# Designing a nanobody against an ABC transporter subunit

How does a binder grip a surface where charged and polar side chains lie among exposed hydrophobic ones? Covering nonpolar groups is favorable, but a polar group that loses its water needs a new partner. We meet this problem at a largely helical site on the ATP-binding component of a bacterial leucine/isoleucine/valine ABC transporter.

Target sequence: MAHHPSDSGLRLKVEHIKKYFGTFPAVDDVSFEVRHGEVMAIIGPNGAGKTTVFNVLSGHMKPTSGHIYLDNVDIAGQKPHKVARLGIGRAFQTTNIFPSLTVLENVLSAVHTANRHTYRVWGLSERSVRKEAEHLLSLVNLTEHHGFPAGALSHGDQRALEIALALATSPKVLLLDEPTAGMSPYETQQTVELVRRIVAAQGLTVVLSEHDMEVVFGLADRITVMEAGRVLARGTPQEIRENPAVQRAYLGE

Starting nanobody: QVQLQESGGGLVQPGGSLRLSCAASGLTVYDANMGWFRQAPGKEREFVAMIIRGSTFTDYADSVKGRFTISRDNGKNTVYLQMDSLKPEDTAVYYCAANYPAVDSDEPDGYKVSWGQGTQVTVSS

In silico complex, binder last:
């Protein structure tokens, strides 16, 4: 697998993905591209197909047809554990936190599992695992909470922990399922700043889904708008803000 | 096919500096766990430094911490080991290594390891 990241540009290429449940087209010919280091938001009303797209990207569902190229390797139809190993990480779909374990114990477990082969083959100690876990906690500003039971964290800090767990897999692309869903305006602002900080610090490629258009306008480099299983529009935040068809879809009831 | 080519080794006086390079083809250095190892005559190969794929996390052997710095240049697809304050005990063949997931791996966990051929570093006392 050879490529040159400085000039190529594409980290993820989704081509003509369809997912039918019987005759129902939950996703019906969706295509988009994500560049290295880009934040792409997928937005749309409930039922637009966003979650189905994420399930197909992460290997939790096999697409009916189409292709998904991660650095030119087609991962469509691969099982979730293999997709994760190849570089798709995902947070906020379900809670992956062990509430009775400490924050540090949660991250140690994730690092150990994700880097088991490298640490084993290179003969590295549990000290290296702990150092990586502590690094991940610092990225999400949870260093001072390392000894707290994870279940005792605030909702915002649990979100931060979930991101750290996903980052432990060293993803090429991080998928974020509605990172601000169910949050107060204050919690939403804190989560957006967390995501922005991590993207900047790591140069991370992100695909996120959101219902709230205003959340994504300050965060995303590009937006894909979905409606009824299809792409309604794609563009920069400014282009999407000014798109009458998009505004109608969100007002449309 | 993954190939790793080390360069930058040589003879240096104690207290001197060298910068090793590891140019990669067949993989992207940002997307692999990259490491430096060394082997002195009659000794086992030992870990020196690593940088984790897709991350800014680095780690070092205690014997080189504070003196050596691993980095990567994604534009040149190259990993570096800056070695400062060199000591005679740093004398060894230095190897670049990459550990990465691959669809064609024969390993149960889907990972492969690739090694460079090594570059000699000699610190003359």
């Amino acid at each position: 697998m050879a490529h040159h990241p400085s000039d190529s540009g594409l980290r993820l290429k989704v081509e003509h993905i369809k997912k039918y449940f019987g005759t129902f087209p939950a996703v019906d010919d969706v295509s988009f591209e994500v560049r290295h280091g880009e934040v792409m938001a997928i937005i749309g009303p409930n039922g637009a197909g966003k979650t189905t797209v994420f399930n197909v990207l992460s290997g939790h569902m096999k697409p009916t047809s189409g292709h998904i190229y991660l650095d030119n390797v087609d991962i469509a139809g691969q099982k979730p554990h293999k997709v994760a190993r190849l570089g798709i990480g995902r947070a906020f779909q379900t809670t992956n936190i062990f509430p009775s374990l400490t924050v540090l114990e949660n991250v140690l477990s994730a690092v150990h599992t994700a880097n088991r082969h490298t640490y084993r083959v290179w003969g590295l100690s549990e000290r290296s695992v702990r150092k990586e876990a502590e690094h991940l906690l610092s990225l999400v500003n949870l260093t001072e909470h390392h000894g707290f039971p994870a279940g005792a964290l605030s909702h915002g800090d649990q979100r931060a922990l979930e991101i750290a767990l996903a980052l432990a897999t060293s993803p090429k692309v991080l998928l974020l399922d509605e990172p601000t869903a169910g949050m107060s305006p204050y919690e939403t602002q804190q989560t957006v700043e967390l995501v922005r900080r991590i993207v900047a610090a790591q140069g991370l490629t992100v695909v996120l889904s959101e219902h709230d258009m205003e959340v994504v306008f300050g965060l995303a480099d590009r937006i894909t708008v979905m409606e009824a299983g299809r792409v309604l529009a794609r563009g920069t935040p400014q282009e999407i803000r000014e798109n009458p068809a998009v505004q109608r879809a969100y007002l449309g009831e | 096919q993954v190939q790793l080519q080390e360069s930058g080794g040589g003879l240096v006086q104690p207290g001197g500096s060298l910068r090793l390079s590891c140019a990669a083809s067949g993989l992207t250095v940002y997307d692999a766990n990259m490491g430096w190892f060394r082997q002195a005559p009659g000794k086992e190969r030992e870990f020196v430094a690593m940088i984790i794929r897709g991350s800014t996390f680095t780690d070092y052997a205690d014997s080189v911490k504070g003196r050596f710095t691993i980095s990567r240049d994604n534009g040149k697809n190259t990993v570096y080991l800056q070695m400062d304050s060199l000591k005679p005990e740093d004398t060894a063949v230095y190897y670049c290594a990459a550990n990465y997931p691959a669809v064609d791996s024969d390993e149960p966990d889907g990972y492969k390891v690739s090694w460079g051929q090594g570059t000699q570093v000699t610190v003359s006392s």

Every structure and effect described here is predicted by computer, and none is measured. Numbering runs sequentially along each chain and follows no antibody scheme. Substitutions are always in the binder, whose variable loops are CDR1, CDR2 and CDR3.

## 1. Tyr111Phe

Tyr111, in CDR3, rests against the target's His117. According to the prediction, the Tyr111Phe mutant binds better than the starting design.

Phenylalanine keeps that contact, suggesting that the ring matters and the hydroxyl is dispensable. Hydrogen bonds also shift elsewhere: binder Asn33 and Arg53 reach target Asn115, and binder Tyr30 reaches the backbone of target Gly203. We carry Phe111 forward.

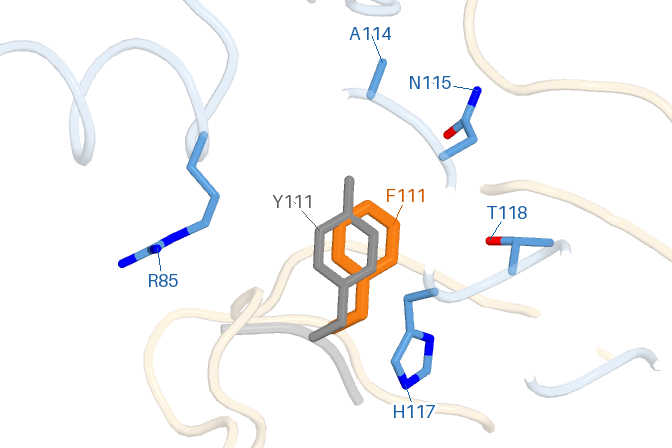
Tyr111Phe near target Arg85, His117 and Thr118, with the old side chain gray, the new one orange and target residues blue. In every panel, a dashed line is a polar contact in that particular model; the discussion ignores those that don't recur across predictions.

## 2. Pro101Glu

Pro101, in CDR3, only grazes the target's Arg85. Consider Pro101Glu: relative to the best design so far, predicted affinity is essentially unchanged.

Glutamate makes the same marginal contact and forms no salt bridge, so nearby opposite charges need not pair. Proline stays.

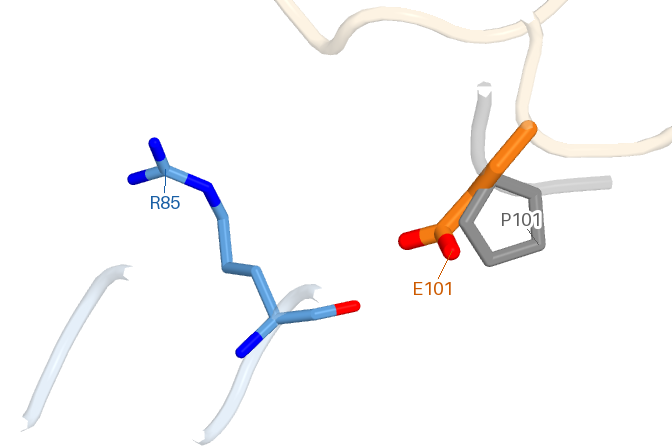
Pro101Glu with target Arg85.

## 3. Asn33Leu

Asn33, in CDR1, hydrogen-bonds to the target's Asn115 and Thr118 and lies against Thr118 and Trp122. The Asn33Leu change severely hurts predicted binding.

The mutant cannot be placed reliably on the target. Leucine is similar in size but has no amide, so this position probably needs a hydrogen-bonding side chain that fits closely. We keep asparagine.

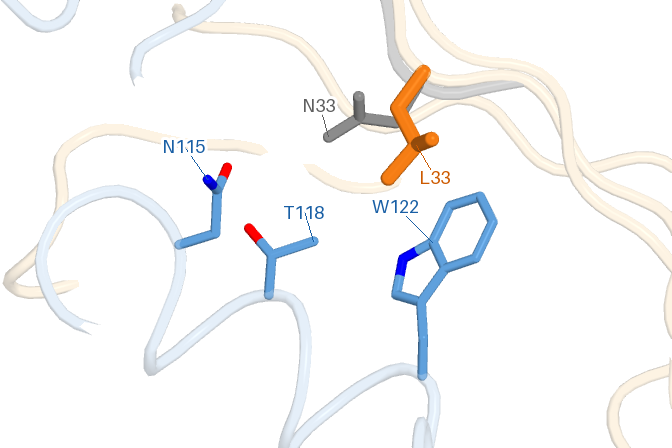
Asn33Leu with target Asn115, Thr118 and Trp122.

## 4. Tyr30Phe/Arg53Lys

Tyr30, in CDR1, hydrogen-bonds to the target backbone at Gln202 and Gly203. Arg53, in CDR2, hydrogen-bonds to target Asn115 and sits against Ser170. If we introduce Tyr30Phe/Arg53Lys, we see looser modelled binding.

Without a hydroxyl, Phe30 merely brushes its former partners. Lys53 loses Asn115 but bonds to the backbone of Thr169 and Ser170. Either change could be responsible, and neither is retained.

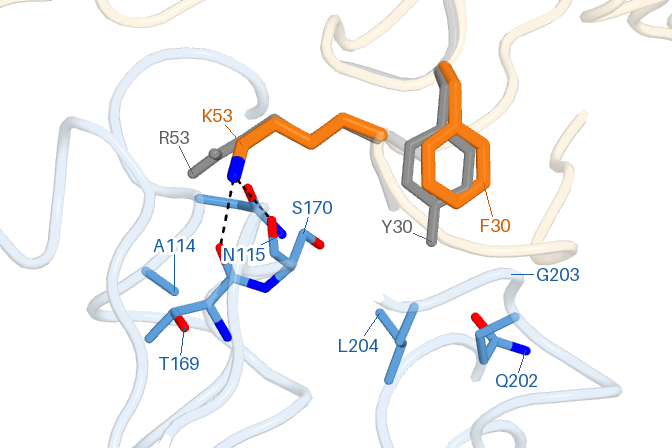
Tyr30Phe/Arg53Lys with target Asn115, Thr169, Ser170, Gln202 and Gly203.

## 5. Leu27Phe/Ile52Thr

Leu27, in CDR1, has no lasting target contact, while Ile52, in CDR2, leans on target Glu132. In the prediction, Leu27Phe/Ile52Thr seems to hurt binding.

Phe27 also stays clear of the target, and the smaller Thr52 hardly reaches Glu132. Several hydrogen bonds disappear, including that from binder Thr56 to target His135. A less well supported CDR2 is plausible, but we cannot separate the substitutions. Both are dropped.

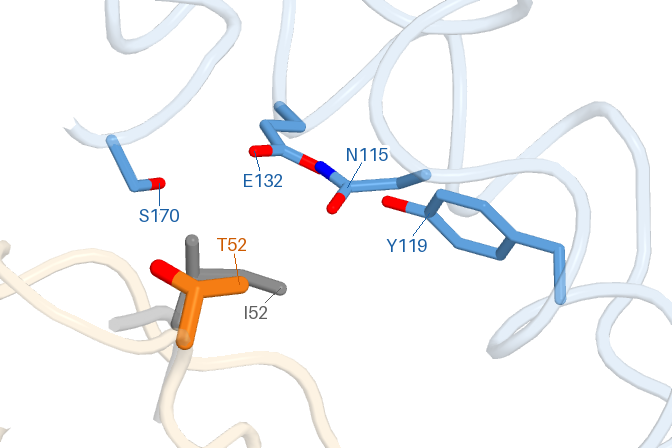
Ile52Thr with target Asn115, Tyr119, Glu132 and Ser170.

## 6. Leu27Ile

We return to Leu27, which lies off the interface. The Leu27Ile mutant is predicted to bind about as well as the best design so far.

Isoleucine finds no consistent partner either, which likely explains the indifference. Leucine remains.

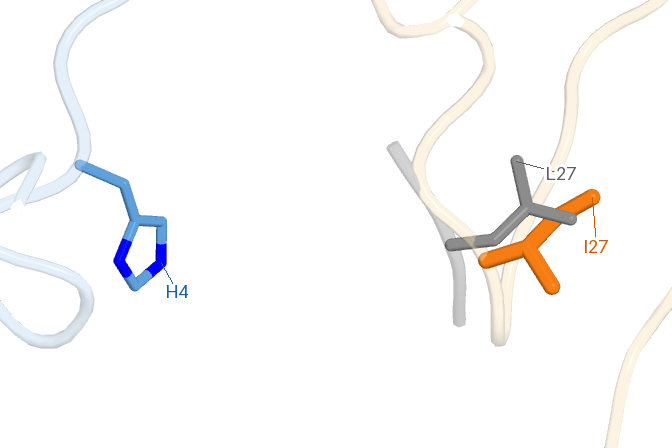
Leu27Ile with target His4.

## 7. Gly26Phe

Gly26, in CDR1, likewise makes no regular contact. With Gly26Phe, computed affinity is neither clearly raised nor lowered.

The new ring meets target Ala2, near the start of the chain. Chain ends are often mobile and may offer little grip. We keep glycine.

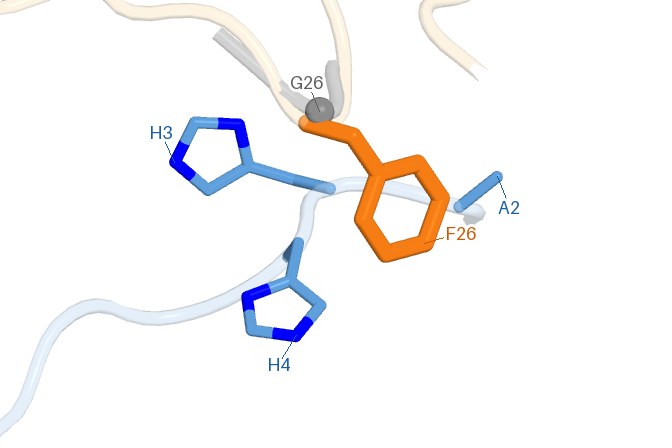
Gly26Phe with target Ala2, His3 and His4.

## 8. Asp59Gly/Glu107Arg

Asp59, in CDR2, hydrogen-bonds to target Ser128 and forms a salt bridge with Lys131. Glu107, in CDR3, lightly touches target His117 and Arg120. The Asp59Gly/Glu107Arg change greatly weakens predicted binding.

No dependable arrangement of the complex emerges. Glycine removes a well-paired carboxylate, and arginine brings positive charge toward Arg120. Either could do harm, and both are discarded.

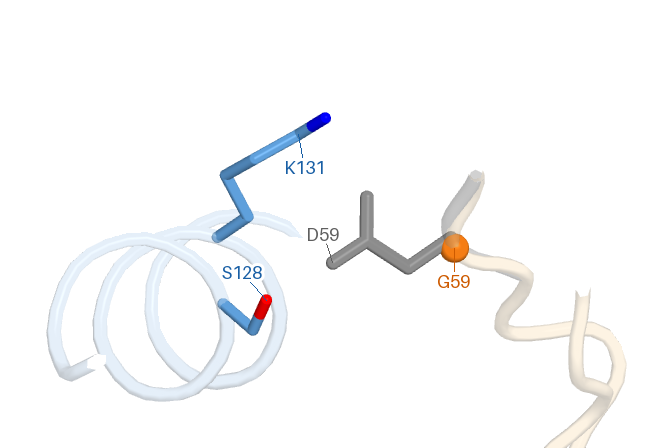
Asp59Gly with target Ser128 and Lys131, the mutant being overlaid on the earlier design's pose.

## 9. Ser55Thr

Ser55, in CDR2, just skims the target's His135 and Gln202. On introducing Ser55Thr, we see much looser binding in the model.

Threonine skims Ser170 and Gln202, while some distant contacts vanish, including binder Met50 against target Tyr119. Its own contacts do not explain so large an effect, though the branched side chain may distort the loop. Serine stays.

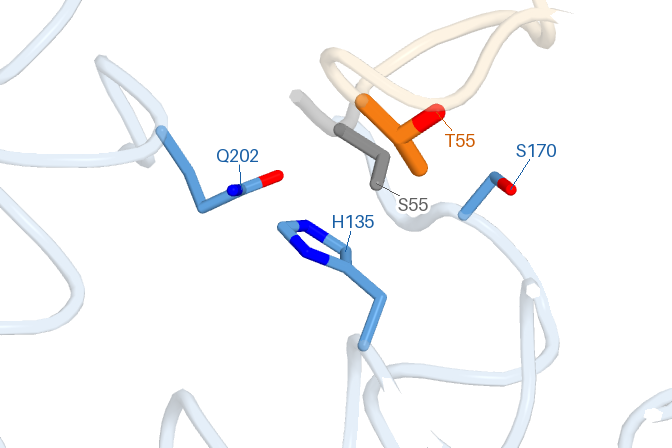
Ser55Thr with target His135, Ser170 and Gln202.

## 10. Thr56Arg

Thr56, in CDR2, hydrogen-bonds to target His135 and Gln202. Thr56Arg appears to reduce predicted affinity.

Arginine trades these partners for the backbone of Ala201, and a new salt bridge between binder Glu107 and target Arg120 does not compensate. The short hydroxyl side chain probably fits the spacing better, and we retain it.

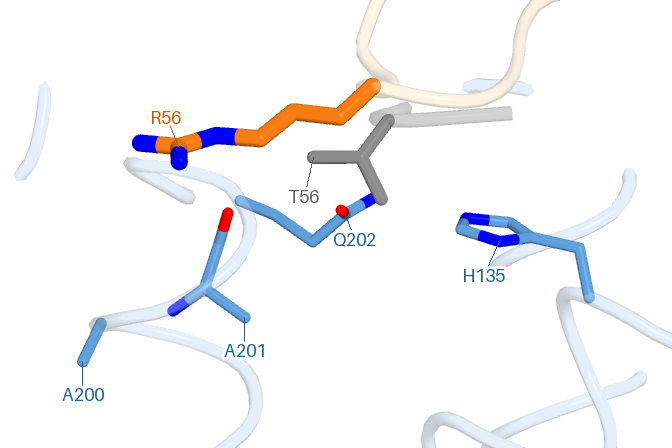
Thr56Arg with target His135, Ala201 and Gln202.

## 11. Asn33Tyr/Asp59Trp

Recall that binder Asn33 bonds to target Asn115 and Thr118, and binder Asp59 to target Ser128 and Lys131. According to the prediction, Asn33Tyr/Asp59Trp binds far worse than the best design so far.

The model finds no trustworthy way to seat this mutant. Large rings probably crowd these compact polar contacts, although we cannot apportion the loss. Neither is adopted.

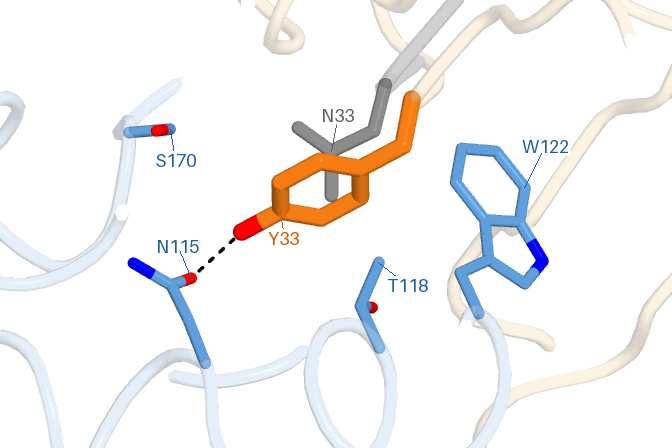
Asn33Tyr with target Asn115, Thr118, Trp122 and Ser170.

## 12. Tyr30Asn/Gly54Asn

Tyr30 bonds to the target backbone at Gln202 and Gly203, while Gly54, in CDR2, scarcely meets Gln202. Consider Tyr30Asn/Gly54Asn: predicted affinity is raised.

Asn30 has no stable contact, but Asn54 hydrogen-bonds to the backbone of target Ser170 and nestles against Pro171 and Lys172. Binder Arg53 gains backbone partners at target Arg85 and Thr169, while binder Asp31 loses its salt bridge to target Arg11 and binder Asn33 its bond to Asn115. The new amide at position 54 may drive the gain, but it is not tested alone. Both substitutions are carried forward.

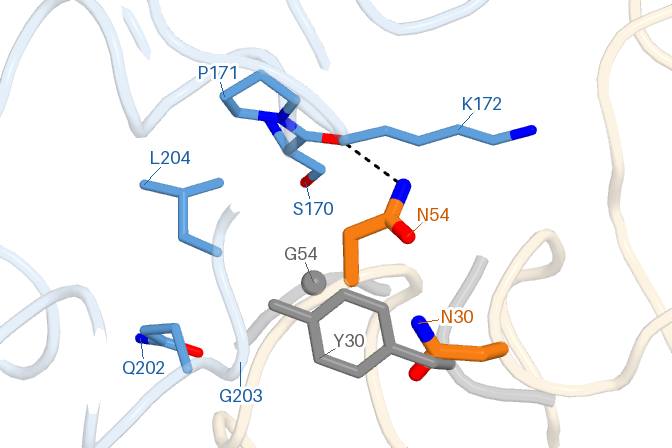
Tyr30Asn/Gly54Asn with target Ser170, Pro171, Lys172, Gln202 and Gly203.

## 13. Glu107Asp

In the best design so far, Glu107 has no persistent target contact. The Glu107Asp change is roughly neutral for computed binding.

Aspartate keeps the charge and only brushes target His117 and Arg120, so the length of this acid seems unimportant. Glutamate stays.

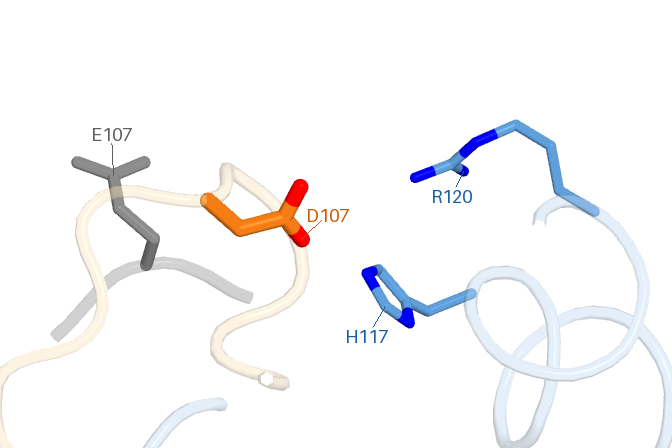
Glu107Asp with target His117 and Arg120, the old binder being overlaid on the new pose.

## 14. Phe111Trp

Phe111 now lies against both Arg85 and His117 of the target. If we introduce Phe111Trp, we see tighter predicted binding.

Tryptophan keeps both partners, and binder Val103 gains contact with target Val73. The broader ring probably covers the flat arginine and histidine groups more fully. Trp111 is kept.

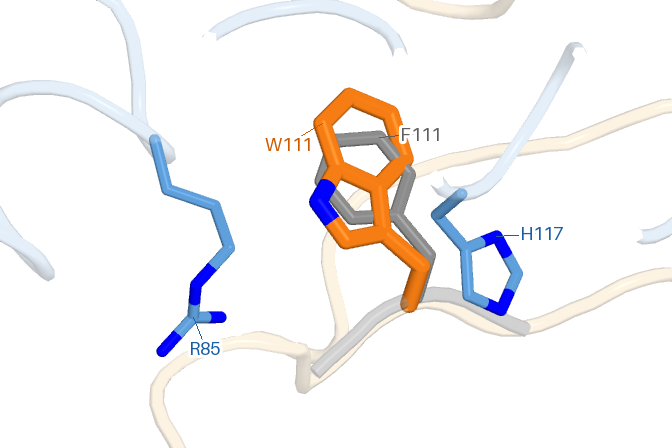
Phe111Trp with target Arg85 and His117.

## What this target wants

The best design overall carries Tyr30Asn/Gly54Asn/Tyr111Trp. It has a confidently modelled interface and is predicted to bind far better than the starting nanobody.

Final sequence: QVQLQESGGGLVQPGGSLRLSCAASGLTVNDANMGWFRQAPGKEREFVAMIIRNSTFTDYADSVKGRFTISRDNGKNTVYLQMDSLKPEDTAVYYCAANYPAVDSDEPDGWKVSWGQGTQVTVSS

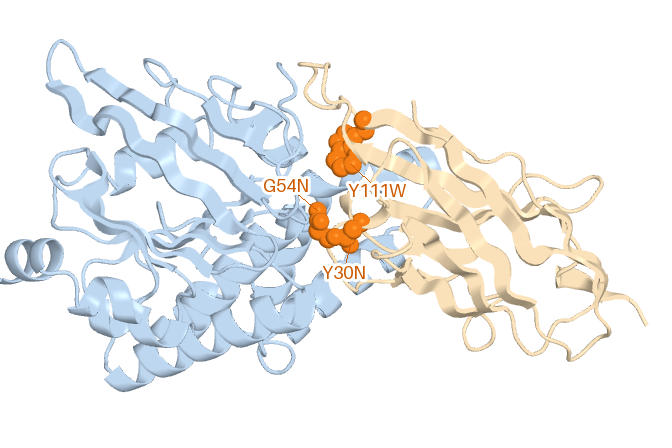
The final complex, with the target pale blue, the binder pale orange and side chains that differ from the start as orange spheres.

In the model, binder Phe37, Phe47, Met50 and Ala97 cover the hydrophobic patch of target Tyr119, Trp122 and Leu124, and binder Phe57 rests on target Lys131, Glu132 and His135. Binder Asn99 bonds to target His117 and Thr118, and the CDR3 backbone to target His81, Lys82 and Arg85. These roles come from the structure rather than from tests by substitution.

The predictions favor a large aromatic at binder position 111, best of all tryptophan, against target Arg85 and His117. They also favor compact polar side chains in the binder: Asn33 toward target Thr118, Thr56 toward His135 and Gln202, and serine at 55. With evidence only from paired substitutions, they support Asn54 beside the target's Ser170 loop, Arg53 next to it, and Asp59 opposite Lys131.

They argue against leucine at 33, threonine at 55, arginine at 56, and probably bulky rings at 33 or 59 or loss of the acid at 59. The individual changes tried at 26, 27, 101 and 107 offer no predicted gain.